Q: The target is Holliday junction resolvase: MTTRKSHKARGANFETDLRDYFRRIGFDSERLARRGSKDEGDIVVRKDFLGHIGIIEAKAPGQSGRIDLSGWTKEAQVEARNYSEARGLKETSILPAVVIKARGKGIADSYLVLRLGDVFDR

The starting binder, our first template, is: MKKREKVLEIFKKYLPDREVEPFDEESIFVVGNFKHDFEELREVGRRIIEDLEKNGLSEYSKYAIALKLS

Predicted structure:
Amino acid sequence: MTTRKSHKARGANFETDLRDYFRRIGFDSERLARRGSKDEGDIVVRKDFLGHIGIIEAKAPGQSGRIDLSGWTKEAQVEARNYSEARGLKETSILPAVVIKARGKGIADSYLVLRLGDVFDR
Amino acid sequence: MKKREKVLEIFKKYLPDREVEPFDEESIFVVGNFKHDFEELREVGRRIIEDLEKNGLSEYSKYAIALKLS
Repeated sequence: MTTRKSHKARGANFETDLRDYFRRIGFDSERLARRGSKDEGDIVVRKDFLGHIGIIEAKAPGQSGRIDLSGWTKEAQVEARNYSEARGLKETSILPAVVIKARGKGIADSYLVLRLGDVFDR
Repeated sequence: MKKREKVLEIFKKYLPDREVEPFDEESIFVVGNFKHDFEELREVGRRIIEDLEKNGLSEYSKYAIALKLS
């Protein structure tokens, strides 16, 4: 799949809210523009995001939407690699993550999902 | 499921003040504020990985964990 066609207006609003949230709590964060054929994630979070540059896939599933933690973390890993390759950065300096909106809750109740092994270089 | 229960026990051992709940086959919820808890998680994460390896459970180091933003 070369696009995220399941993203909707709900997803775009969530991305903006998430970027703003990270800024409020002290990070340097931006939404990533979609360009070319390779996805580089939805949000970048700089200034020591768990010791790294965070590349975040933002998911806002609907009422009946399925949660696919393992699949989504794989997407985030691919996108983080694309981000690092495009900028000549070490892949190990980038932390792939997923942030999932909790339906009916505020942005701060969202879940940050990452693989344990991605945090540690082992 | 003894392996999965052992994995959860290892996570709970190093995160005793947190809710550690299974979510699906390859993920675990860990409830906590990631900004305040990150240094703790970095310190204990290595020990969790080491214990998983000692118990023949190194395949579970790829488990996804979920942290509440606040």

A: All structures and binding outcomes here are computed, not measured.

Q: The first variant changes binder A to G at position 66 and L to K at 67. A66 grazes target L112 and V113, and L67's backbone hydrogen-bonds to L112. Is this a downgrade?

A: Yes, a large predicted downgrade, with no reliable pose. Flexible glycine or the new charge may disrupt the strand pairing.

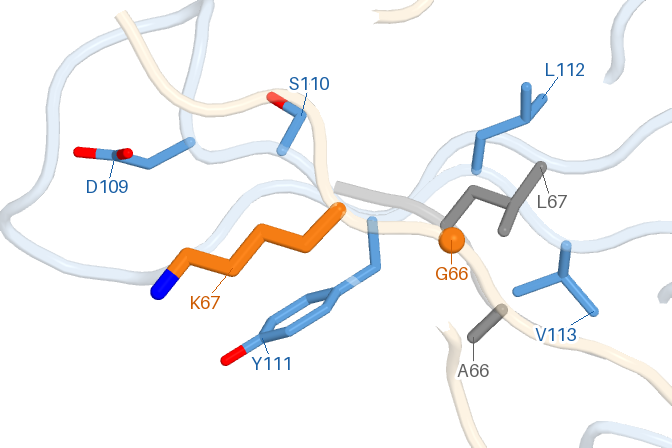
A to G at 66 and L to K at 67 near target Y111, L112 and V113, with old side chains gray, new ones orange and target residues blue. The close-ups each come from a single predicted structure, whose polar contacts are dashed; the text counts only contacts that most of the models share.

Q: Take Y to Q at position 63, whose backbone bonds to target L116, and A to D at 64, which brushes target T73 and V113 through R115. Improvement or liability?

A: Neither; the prediction is neutral, so the template stays. Q63 keeps the backbone bond, and D64 bonds to target T73 and meets V113, for no net benefit.

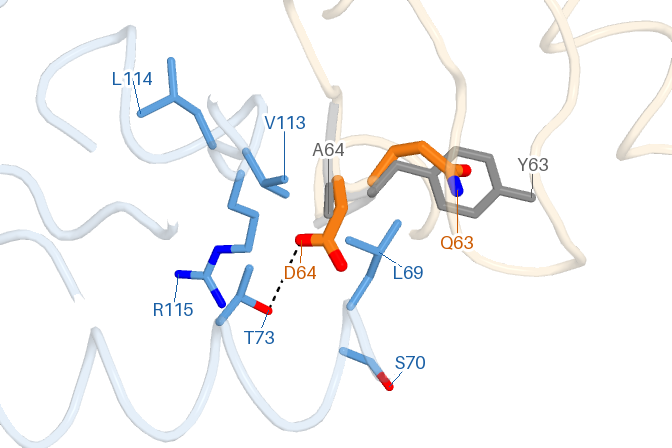
Y to Q at 63 and A to D at 64 near target T73 and V113.

Q: Would I to F at position 48, just reaching target L116, with A to K at 66, skimming target L112 and V113, be preferred?

A: No; neither design is predicted to bind better, and the template stands. F48 gains target L116 while binder F11 loses it, perhaps an even trade. K66 lies against target Y111 and V113.

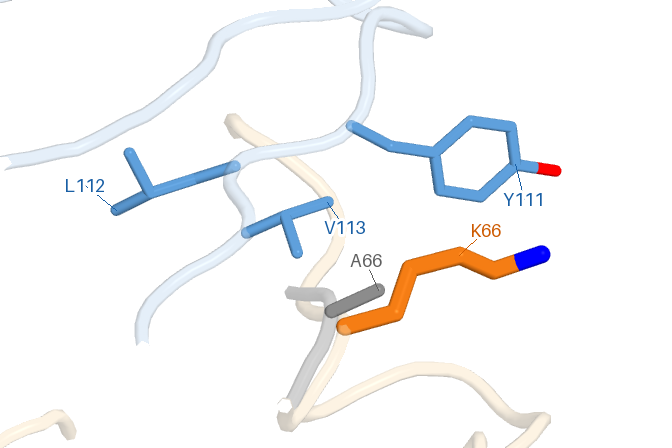
A to K at 66 near target Y111 and V113.

Q: Next are S to K at position 61, backbone-bonded to target G117, and A to N at 64, lightly touching target T73 and V113 through R115. A downgrade?

A: No, a large predicted upgrade, and the new template. K61 keeps its bond and adds a salt bridge to target D121, which binder I49 now also contacts. N64 rests on target V113. Charge pairing plausibly helps, though neither edit is isolated.

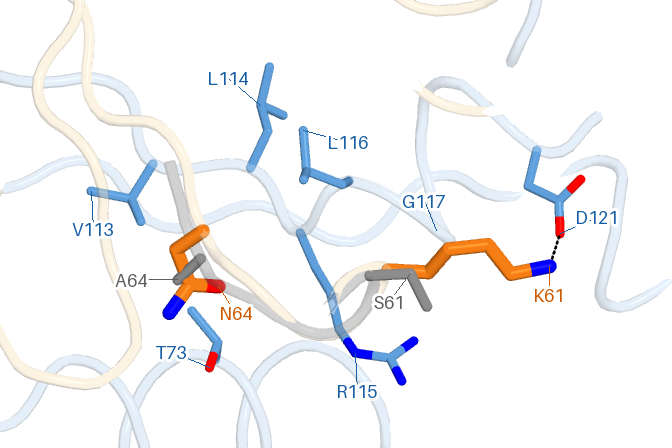
S to K at 61 and A to N at 64 near target V113 and D121.

Q: Consider F to E at position 11, F to K at 23, E to T at 26 and K to I at 61. The old residues engage target L116, L69, S70 and the G117/D121 pair, respectively. Help or liability?

A: A large predicted liability, so it is dropped. E11 and I61 have no lasting contact, while K23 and T26 only graze the target. Losing two hydrophobic contacts and a salt bridge probably adds up.

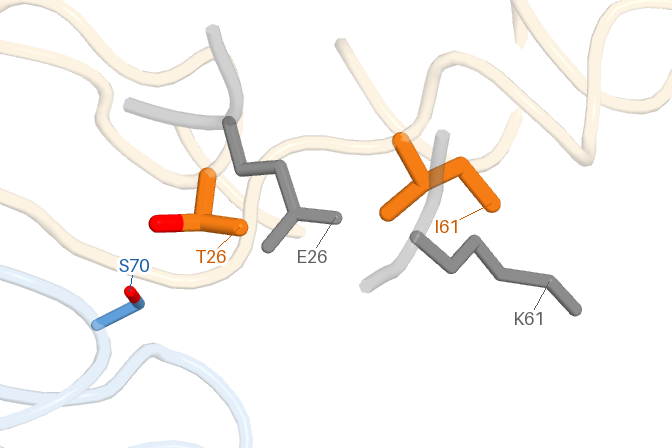
K to I at 61 and E to T at 26, with target S70 and the old binder overlaid on the new pose.

Q: Would I to R at position 49, against target L116, F120 and D121, with Y to P at 60, brushing L116, be preferred?

A: No, the template is predicted to bind better. R49 forms a salt bridge with target D121 and keeps F120 but loses L116. The charge may not repay the lost hydrophobic contact, and proline may strain its helix.

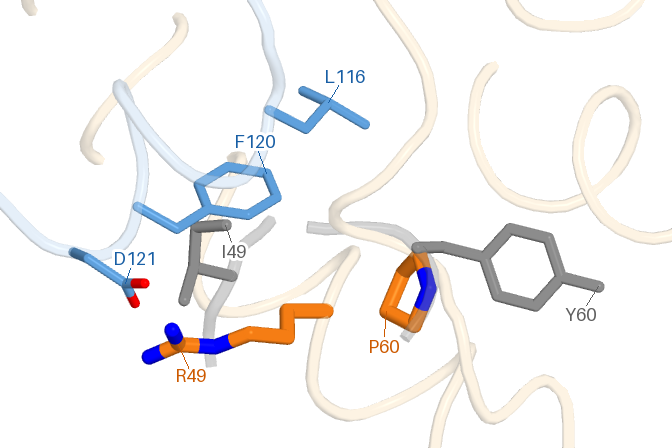
I to R at 49 and Y to P at 60 near target L116, F120 and D121.

Q: Is F to M at position 34, on target F27, F49 and L112, with R to M at 42, on target L50, a downgrade?

A: Yes, a predicted downgrade, so the template holds. M34 keeps only L112 and picks up target F22, while M42 adds target F120. Binder I49 loses target D121. These shifts don't single out a cause.

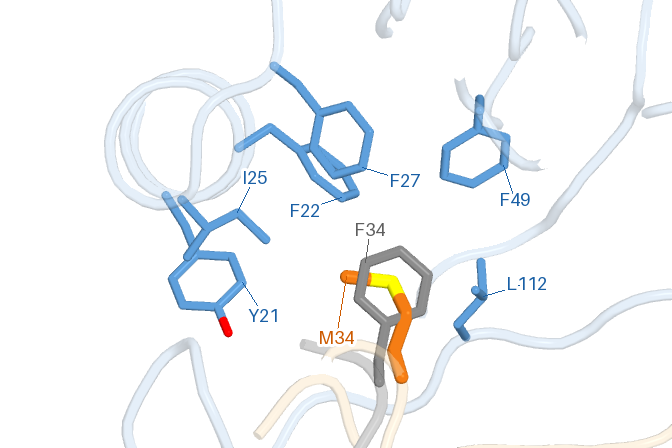
F to M at 34 near target F22, F27, F49 and L112.

Q: Now E to D at position 53, near the like charge of target D121, and K to Y at 61, that residue's salt-bridge partner. Improvement or liability?

A: A predicted liability, and not kept. D53 has no lasting contact. Y61 still touches target D121 and bonds to G117, but the salt bridge is gone, a likely cost.

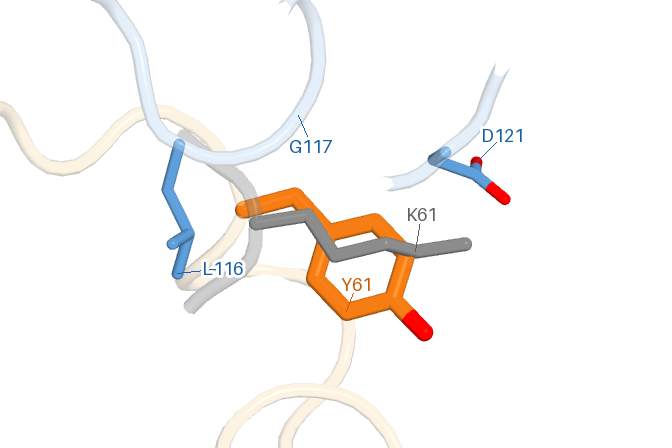
K to Y at 61 near target G117 and D121.

Q: Try D to I at position 24, R to K at 42, K to I at 62 and L to I at 69. The first three respectively graze target L69, contact L50 and graze R115. Binder L69 engages target Y21, A108 and S110. Preferred?

A: No, the template is far better in the prediction. I69 keeps those contacts and adds target L112, and I62 meets R115, but I24 touches nothing steadily and K42 loses L50. Binder I49 also loses target L116, so thinner hydrophobic coverage may contribute.

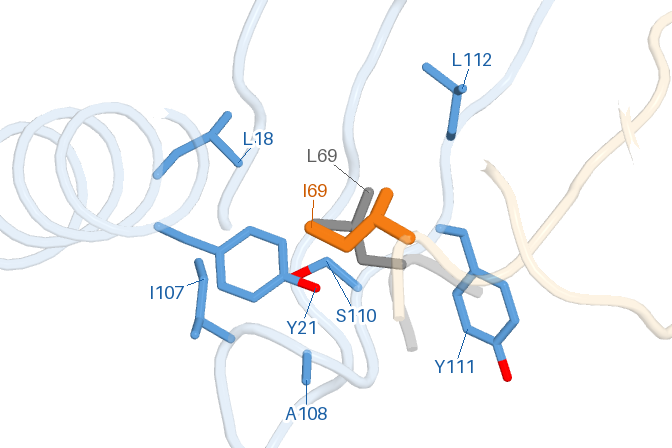
L to I at 69 near target Y21, S110 and L112.

Q: What about F to Y at position 23, R to M at 42, Y to W at 63 and A to I at 66? The old residues respectively touch target L69, touch L50, backbone-bond to L116 and graze L112 and V113. A downgrade?

A: No, a predicted upgrade that becomes the template. Y23 keeps target L69, M42 moves to V119 and F120, W63 adds side-chain contact with L116, and I66 covers target L69, Y111 and V113. Broader hydrophobic burial probably helps, with the credit shared.

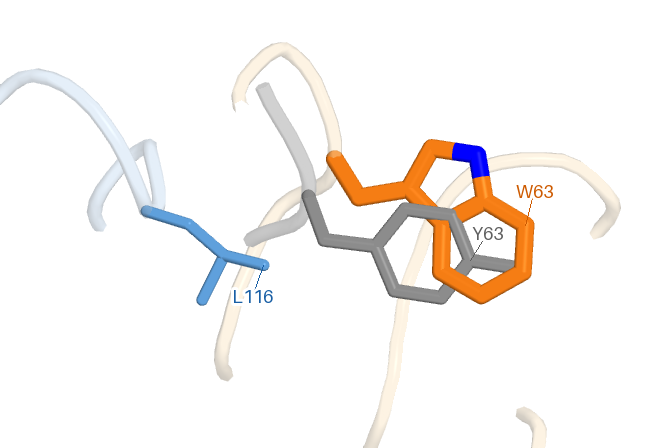
Y to W at 63 beside target L116.

Q: Does F to H at position 29, on target Y111, with L to Y at 69, against target Y21, F22 and S110, help or hurt?

A: It is a severe predicted liability, with no dependable pose, and is discarded. Tyrosine may be too bulky there, though histidine could contribute.

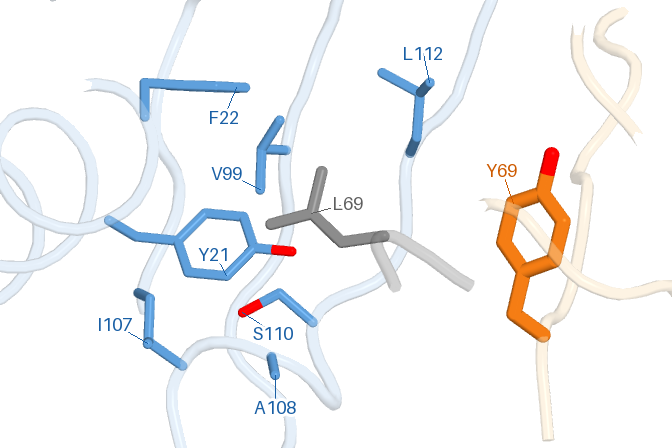
L to Y at 69 near target Y21, F22 and S110, with the variant overlaid on the earlier pose.

Q: Would F to L at position 29, on target Y111, with G to M at 45, just reaching target F120, be preferred?

A: No, the model favors the template. M45 reaches target L116, V119 and F120, but L29 loses Y111 and binder M42 loses V119. Methionine may displace its neighbor as much as add contact.

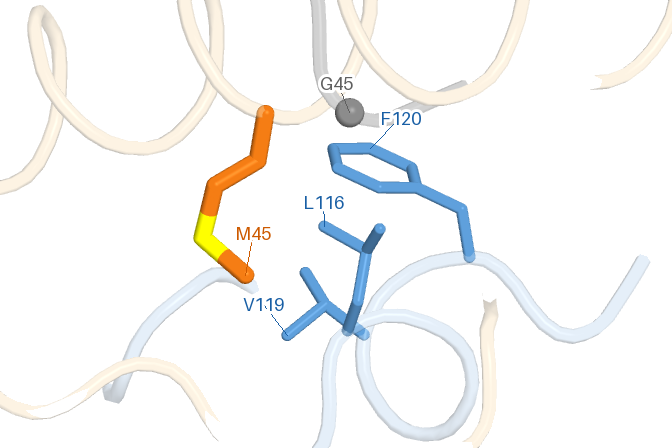
G to M at 45 near target L116, V119 and F120.

Q: Next come K to R at position 35, I to V at 49, K to Q at 62 and K to R at 68. K35 and K62 graze target I25 and R115, I49 contacts L116, F120 and D121, and K68 engages D109 and Y111. A downgrade?

A: Yes, a predicted downgrade, and the template remains. R35 meets target I25 and Q62 bonds to R115, but V49 loses L116 and R68 loses the D109 salt bridge. Those losses likely outweigh the gains.

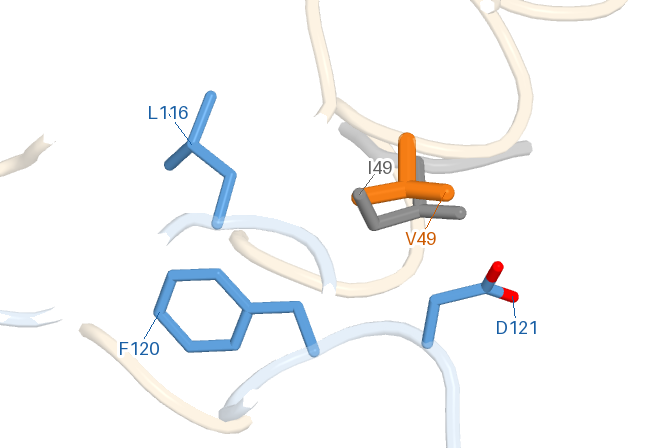
I to V at 49 near target L116, F120 and D121.

Q: Take F to W at position 11, on target L116, and S to A at 27, skimming target L69. Improvement or liability?

A: A large predicted liability, so it is left behind. Both keep their contacts, yet binder E26 and K61 lose hydrogen bonds to target S70 and L116. Tryptophan's bulk may shift the fit.

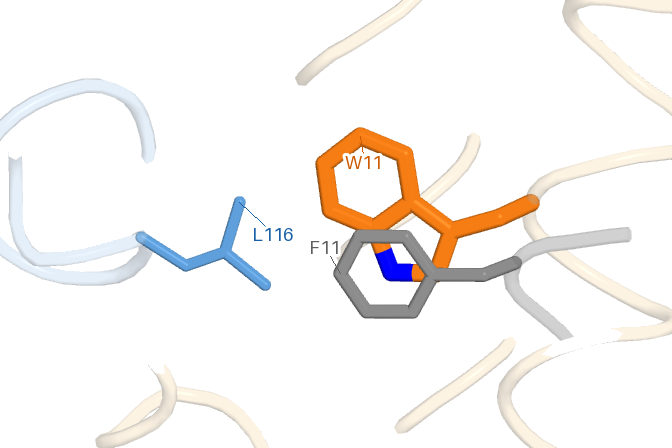
F to W at 11 beside target L116.

Q: Would Y to L at position 60, brushing target L116, with N to D at 64, which bonds to target S70 and T73 and touches V113, be preferred?

A: No, the template is predicted to bind far better. L60 still brushes L116, while D64 keeps V113 but loses both bonds. Aspartate appeared in an earlier neutral variant, so any harm likely depends on its surroundings.

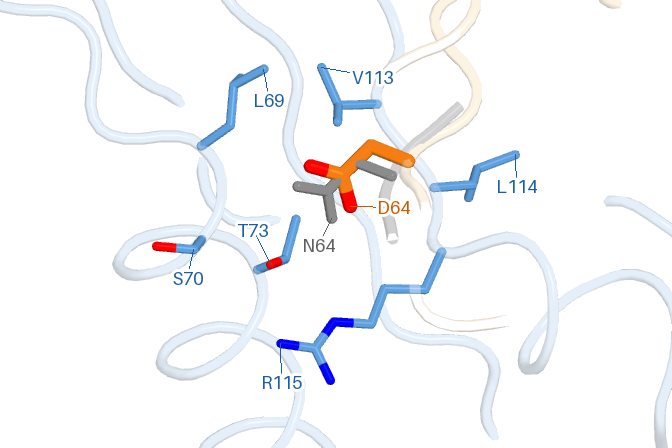
N to D at 64 near target S70, T73 and V113.

Q: Is V to D at position 31, with no lasting target contact, plus F to M at 34, on target F27, F49, L50 and L112, a downgrade?

A: No, a predicted upgrade, carried forward as the template. D31 stays clear of the target, M34 trades target F27 for F22, and binder S70 gains a bond to target Y21. M34 also featured in a weaker variant, so the contacts don't settle the cause.

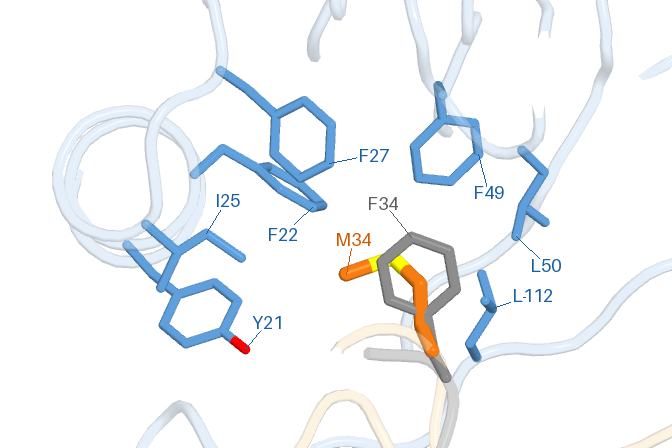
F to M at 34 near target F22, F49, L50 and L112.

Q: Consider Y to I at position 23, I to F at 65, K to A at 68 and L to Y at 69. Y23 contacts target I67 and L69; I65, target L114, L116 and F120; K68, target D109 and Y111; and binder L69, target Y21, V99 and S110. Help or liability?

A: A large predicted liability, without a credible pose, so the template stays. Crowding at 65 or 69 and the missing salt bridge are all possible causes.

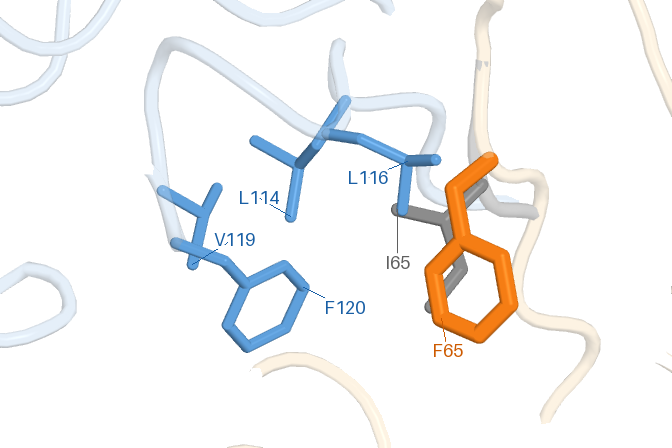
I to F at 65 near target L114, L116 and F120.

Q: Would G to M at position 45, grazing target F120, with L to Y at 69, against target Y21, V99 and S110, be preferred?

A: No, the template is predicted to be far better, and the variant finds no settled pose. M45 allowed a pose earlier, whereas every Y69 variant lacks one, suggesting tyrosine doesn't fit.

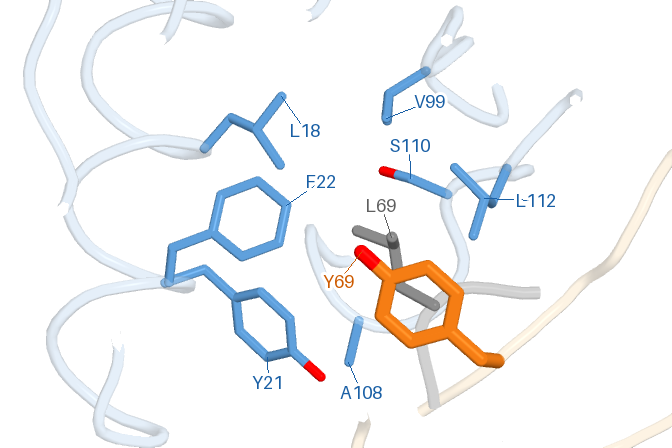
L to Y at 69 near target Y21, V99 and S110.

Q: Which design is best overall?

A: The template with D31 and M34, predicted to bind far better than the start: MKKREKVLEIFKKYLPDREVEPYDEESIFVDGNMKHDFEELMEVGRRIIEDLEKNGLSEYKKWNIILKLS

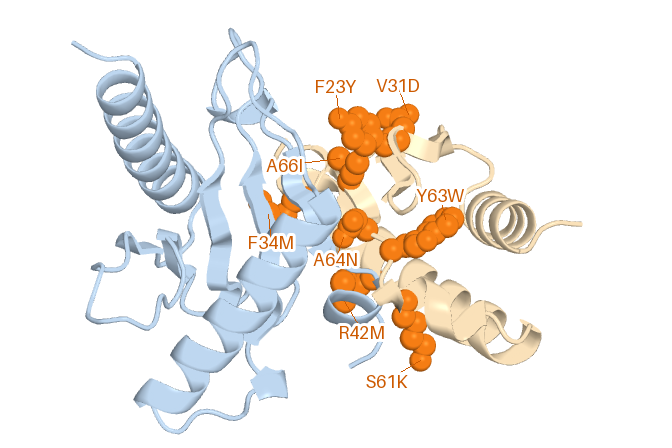
The final complex, with the target pale blue, the binder pale orange and side chains that differ from the start as orange spheres.

Q: What does this target want from a binder?

A: The predictions favor a strand that pairs backbones with the target, binder 63, 65, 67 and 69 meeting target L116, L114, L112 and S110. Around it they favor fitted hydrophobic side chains: binder F11, M42, I49, W63 and I65 on the target's L116, V119 and F120 patch, Y23 and I66 by target L69, and M34 by target F22, F49 and L112. They also favor lysines at 61 and 68 for target D121 and D109, and asparagine at 64 for target S70 and T73.

They disfavor tyrosine at 69 and variants that lose those salt bridges or pull position 49 away from target L116. Extra bulk at 11 or 45 and glycine or charge at 66 and 67 together also look risky, though every variant combines edits, so single-position lessons remain inferences.